Engineer: One target leucine sits where aromatic side chains from two binder helices converge. It belongs to a bacterial DinB-like domain-containing protein, and the binder is an 85-residue minibinder.

Target sequence: MAFEHPMLLTDQPSYTPHISRLLGMMHYARETTLRAARDLNVAQLDYLPHPSGNSIGMLLAHIAAVEEGYYLGTVASHEVDWETPARALGEAGREALCGRPLEHYLNELERVRAQTLDGFLHLDDDWLHVEDTNWEEPANNYFRWFHVFEDEVNHRGQIRLLRKLFPEGL

Starting binder: GKAELISEIIAAEFVTFDDGTEENKDRLAALLQQFMDEYGGEMTPEQQERLKKAADTLMESLRASPVPTDTAYDAAAEVVEVMRS

Modelled complex:
């Protein structure tokens, strides 16, 4: 799938209209993430702004792991372990997500997105309206997948701040 | 100490950029004021003015918009640069 004009939310071949619009928004958000993370080396990816903080590498892994969690929970109908290092972050995340090159994180983002795109080929716009009644407030798949890229945009902002906080020479 | 307060301010910046509630903004402002009260006397007049300007810009920007702006991000980074100098 290619988005020649990312600010034009149009129909996409093989996808229904509302899924197409959702995918367009997700693609634009991803482009801003990739731009924010461009050209980072391992030391920059591992930089912690404070001892209990998240690194850029942790945030990139988290973006991929959250999207995959929503894929597993909404598309594949599987139980999701939200306590993996990339999903929960914290000390386990800091320990597990360091010492890796940018390519590692970009490959994970790409792998998970390809899975999402493949899964969405088998869905239609009616699926976006499916609700989960076990929540304190009702939510449908449309809201859940909006939240996936809403959360990504927020973390992309945090990535931008982290880049500005690099010590001199980092 | 000073290093711990700087770390707490940085953490509060990230919390506030992640979740821009009035409570988080008020806590960040209070921490910035605490730093000026406790460590401002250790700074040159130039450093004091840089920090005050950056802190004022940061808080004005965060309160003027529900979404963090480039101005807010730049001011947050300037605050940290001055405190570390």

What surrounds that leucine?

Analyst: It is Leu161, on a target helix that also presents Asn154, Gln158, Arg160, Lys164 and Leu165, beside a loop carrying Tyr47, Pro49 and His50. The binder meets them with helices 1 and 4. All structures here are models, and their effects on binding are computed, not measured. Each mutant is compared with the reference, the best design so far.

Engineer: What does Arg84Glu do on binder helix 4?

Analyst: The arginine hydrogen-bonds to the target's Tyr47 and Leu165 backbone. The mutant ranks far lower, with no reliable placement on the target. Glutamate reverses the charge and cannot donate hydrogen bonds, which probably explains the loss.

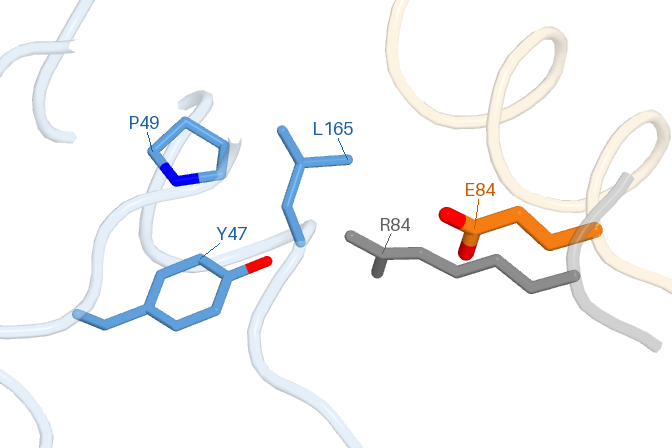
Arg84Glu near target Tyr47, Pro49 and Leu165, with the old side chain gray, the new one orange and target residues blue. The close-ups each come from a single predicted structure, whose polar contacts are dashed; the text goes by what most predictions agree on, which may be fewer bonds.

Engineer: How about Tyr73Phe, on the same helix?

Analyst: The tyrosine lies against the target's Gly157, Leu161 and Lys164. This one ranks higher and becomes the reference. Phenylalanine keeps those contacts and adds Arg160. The hydroxyl has no evident partner on the target, so removing it may spare the cost of burying a polar group.

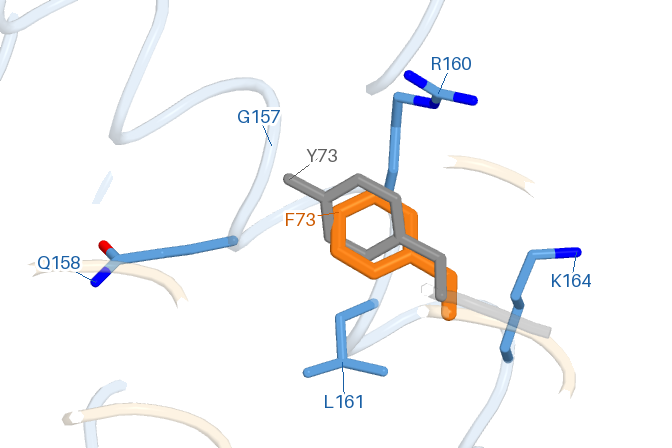
Tyr73Phe with target Gly157, Arg160, Leu161 and Lys164.

Engineer: And Ala76Gly, about a turn further along?

Analyst: The alanine only grazes the target's Leu161. With glycine, the design ranks far lower. No steady contact remains here, and glycine's flexibility may also weaken helix 4.

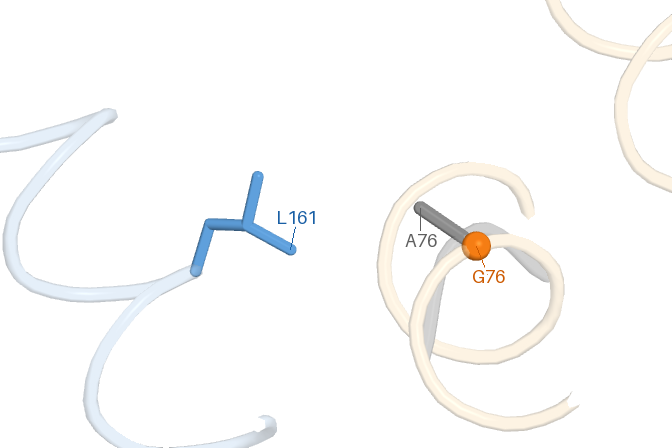
Ala76Gly beside target Leu161.

Engineer: What happens with Ile10Leu in binder helix 1?

Analyst: Isoleucine rests on Pro49 and His50 of the target loop. The mutant ranks far lower. Leucine keeps His50 but trades Pro49 for Leu165. The two side chains are isomers, so the fit against the proline seems to depend on where the branch falls.

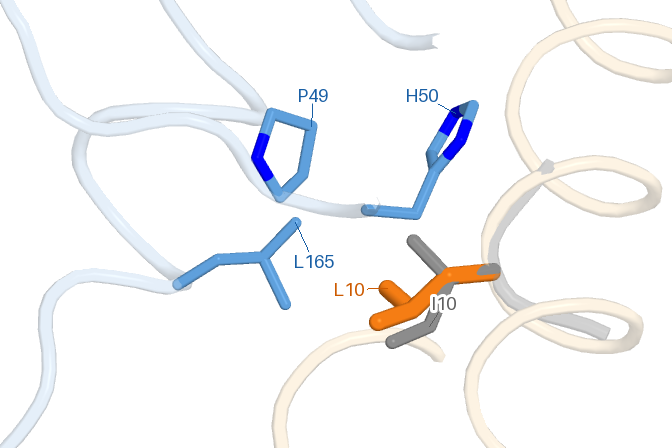
Ile10Leu with target Pro49, His50 and Leu165.

Engineer: What about Phe14Leu, also in helix 1?

Analyst: That ring spans the target's Pro49, Gln158, Leu161, Leu162 and Leu165. Replacing it ranks far lower. Leucine reaches only Leu161 and Leu162, and hydrogen bonds gained from binder Ser7 and Arg84 to the target backbone do not compensate. A broad ring is probably needed to bridge the target's loop and helix.

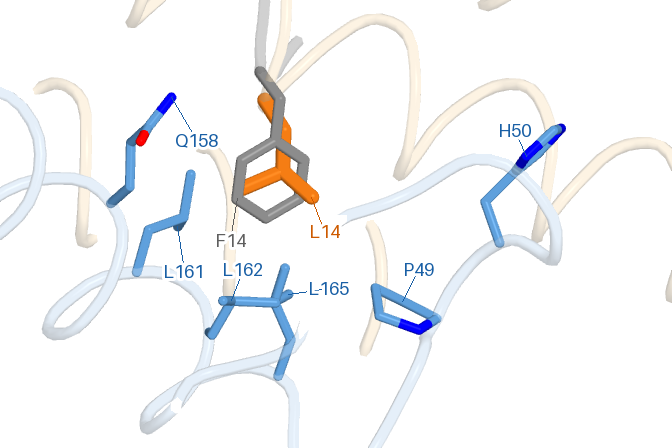
Phe14Leu among target Pro49, Gln158, Leu161, Leu162 and Leu165.

Engineer: How does its neighbor fare, with Glu13Met?

Analyst: The glutamate has no steady contact with the target. The mutant ranks higher, so Met13 joins Phe73 in the reference. Methionine makes no lasting contact either, leaving the gain unexplained by the interface. An effect on the binder's own packing or charge is possible.

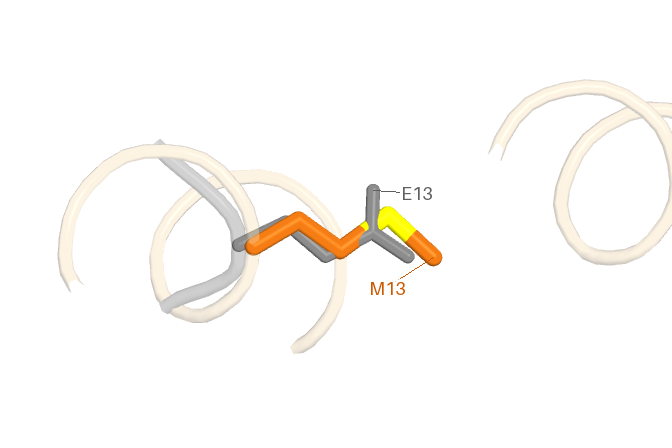
Glu13Met, with no target residue near enough to draw.

Engineer: What comes of Thr69Ala/Ala77Thr?

Analyst: Thr69, in a binder loop, brushes the target's Arg160, while Ala77 on helix 4 sits against its Lys164. Together the substitutions rank far lower, and the binder has no dependable pose. Threonine's branch may crowd position 77 or suit the helix poorly, but the effects of the two cannot be separated.

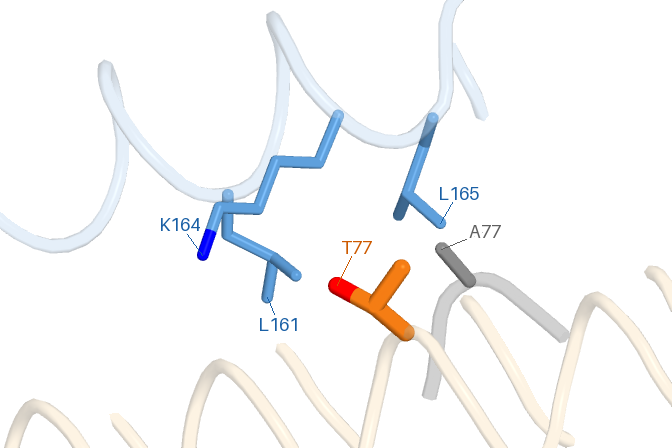
The Ala77Thr substitution near target Leu161, Lys164 and Leu165.

Engineer: What does Arg84Leu give?

Analyst: In the current reference, the arginine hydrogen-bonds to the target's Tyr47. Leucine ranks far lower, again without a trustworthy pose. Since a neutral side chain also does badly, glutamate's negative charge is unlikely to be the whole story. Arginine's long, hydrogen-bonding side chain seems to matter.

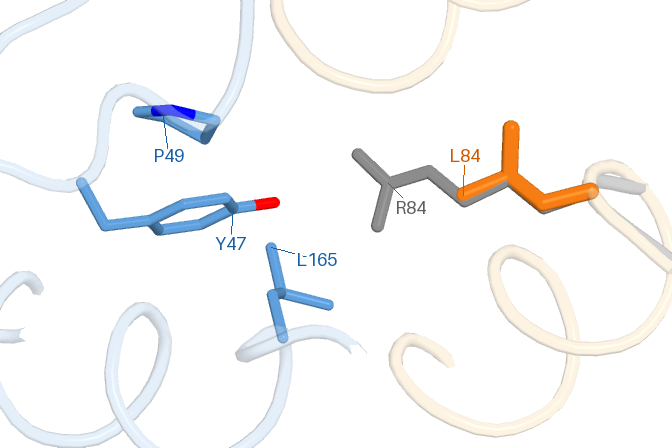
Arg84Leu laid onto the earlier design's pose, near target Tyr47, Pro49 and Leu165.

Engineer: And Arg84Tyr?

Analyst: It replaces the same arginine bonded to the target's Tyr47, and it ranks lower, though less severely. Tyrosine forms no steady target contact. It can donate a hydrogen bond, but presumably lacks the flexible reach or positive charge that suits this spot.

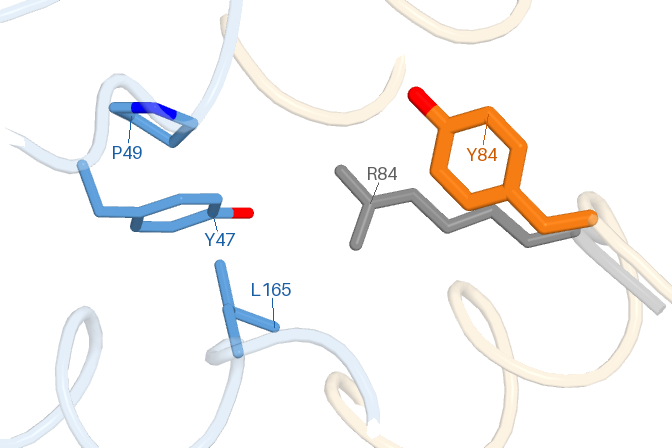
Arg84Tyr near target Tyr47, Pro49 and Leu165.

Engineer: What about Ala77Leu?

Analyst: The alanine nestles against the target's Lys164. This mutant ranks far lower. Leucine still touches Lys164, and binder Phe17 gains a backbone hydrogen bond to Asn154. However, binder Asp18 loses its bond to Asn154, while Asp70 and Phe73 both let go of the target's Arg160. The added bulk probably shifts the binder, consistent with crowding in the Thr77 mutant too.

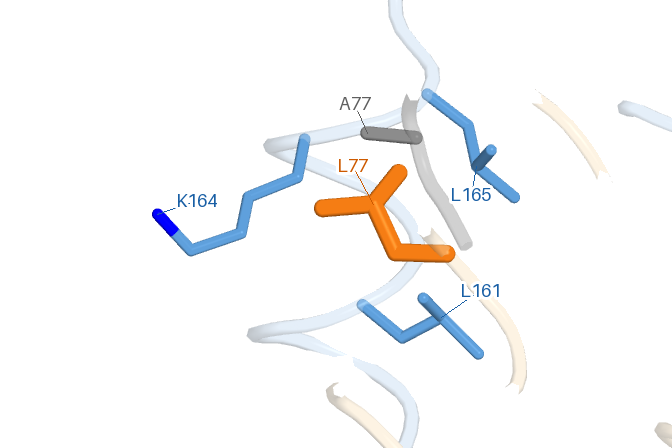
Ala77Leu with target Leu161, Lys164 and Leu165.

Engineer: How does Asp18Gln on helix 1 compare?

Analyst: The aspartate hydrogen-bonds to the target's Asn154. The mutant ranks about level, so the reference stands. Glutamine instead bonds to and leans on the target's Gln158. One polar partner apparently substitutes for another, with no need for the negative charge.

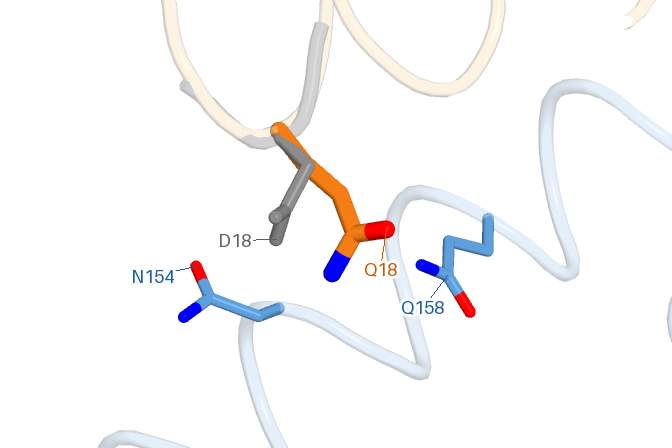
Asp18Gln with target Asn154 and Gln158.

Engineer: What happens with Val15Ala/Val67Thr?

Analyst: Neither valine, in helix 1 or in the loop before helix 4, steadily touches the target. The pair ranks far higher and both substitutions enter the reference. Ala15 still makes no steady contact, but Thr67 meets the target's Glu150. Binder Phe17 gains a backbone hydrogen bond to Asn154 and packs against Gln158, and Asp18 switches its bond from Asn154 to Gln158. Phe73 leaves the target's Arg160 and Lys164.

The binder seems to settle differently along the target helix. Alanine favors helices, and threonine suits a charged neighbor better than valine does, but neither substitution can be credited alone.

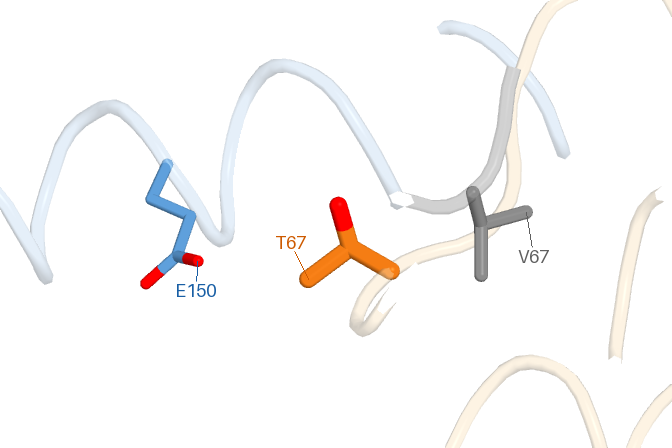
Val67Thr beside target Glu150, with the old binder laid onto the new pose.

Engineer: What does Phe73Met do in this reference?

Analyst: The ring now covers the target's Asn154, Gly157, Gln158 and Leu161. Methionine ranks far lower. It touches Gly157, Arg160 and Lys164 instead, and the binder's Thr67 and Pro68 lose the target's Glu150 and Asn154. Glycine leaves a flat opening on a helix, which a ring probably covers better than a flexible chain. That fits the result with tyrosine, where the ring stays and only the hydroxyl differs.

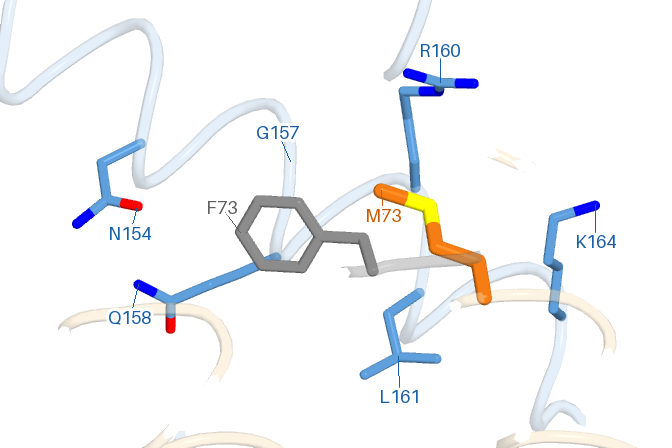
Phe73Met with target Asn154, Gly157, Gln158, Arg160, Leu161 and Lys164.

Engineer: And Phe17Tyr, in helix 1?

Analyst: Phe17 lies on the target's Gln158 and Leu161, with its backbone bonded to Asn154. Adding the hydroxyl ranks far lower. Tyrosine retains only Leu161, and the backbone bond to Asn154 passes to binder Asp18. Binder Phe73 regains Arg160 and Lys164, the Thr67 and Pro68 contacts disappear, and Asp70 loses its salt bridge to the target's Arg156. The hydroxyl may find no room, unsettling the whole arrangement.

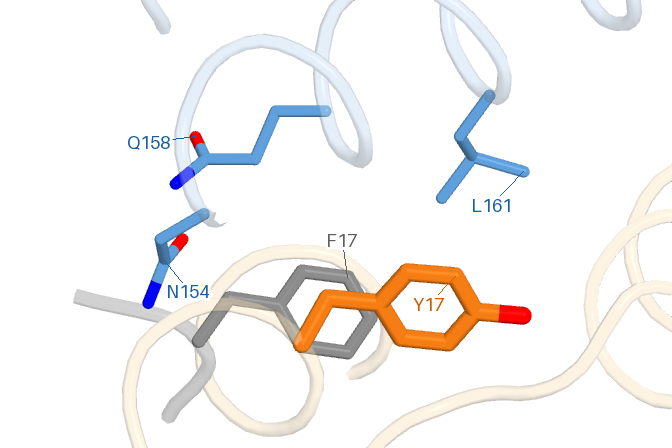
Phe17Tyr with target Asn154, Gln158 and Leu161.

Engineer: How about Ala76Ser?

Analyst: Here the alanine rests on the target's Leu161. The ranking is essentially unchanged, and alanine stays. Serine keeps that contact. Given the glycine result on an earlier reference, the position appears to need a side chain, though a small polar one will do.

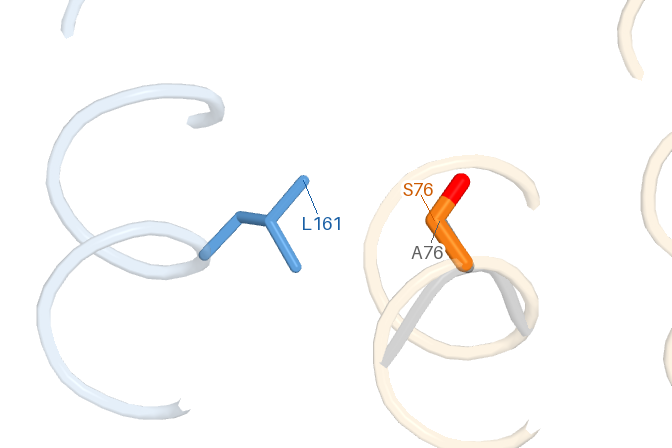
Ala76Ser beside target Leu161.

Engineer: What about Asp70Thr on helix 4?

Analyst: The aspartate forms salt bridges with the target's Arg156 and Arg160. The mutant ranks about the same and is not carried forward. Threonine has no steady target contact, and binder Thr67 also loses Glu150. These salt bridges may add little because their charges are already well satisfied by water.

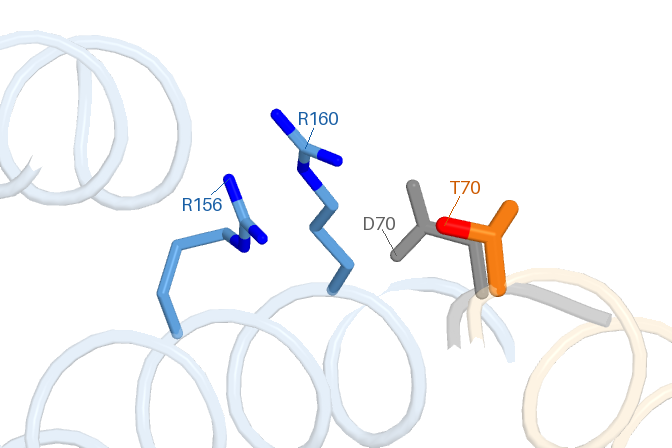
Asp70Thr near target Arg156 and Arg160.

Engineer: Which design comes out best overall?

Analyst: The one carrying Glu13Met/Val15Ala/Val67Thr/Tyr73Phe. It ranks far higher than the start, and its interface is predicted with confidence.

Final binder: GKAELISEIIAAMFATFDDGTEENKDRLAALLQQFMDEYGGEMTPEQQERLKKAADTLMESLRASPTPTDTAFDAAAEVVEVMRS

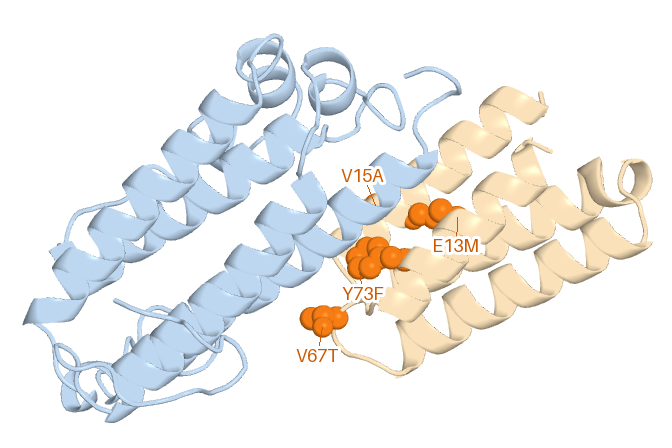
The whole final complex, with the target pale blue, the binder pale orange and side chains that differ from the start as orange spheres.

Engineer: So what does this target want from a binder?

Analyst: The predictions favor plain aromatic rings gathered around the target's Leu161. Binder Phe14 bridges the target's Pro49 and the leucines of its helix, Phe17 lies on Gln158, and Phe73 covers Gly157. Beside them, the binder does best with isoleucine at 10 against the target's Pro49, and arginine at 84 within reach of its Tyr47 and Leu165 backbone.

Binder positions 76 and 77 favor small side chains: alanine or serine at 76, alanine at 77. Met13 and the Ala15/Thr67 pair are also favored, though their mechanisms are less certain, while positions 18 and 70 each tolerate a neutral polar replacement.

The predictions argue against ring hydroxyls at binder positions 17 and 73, aliphatic replacements at 14 and 73, leucine at 10, glycine at 76, bulk at 77, and giving up the arginine at 84.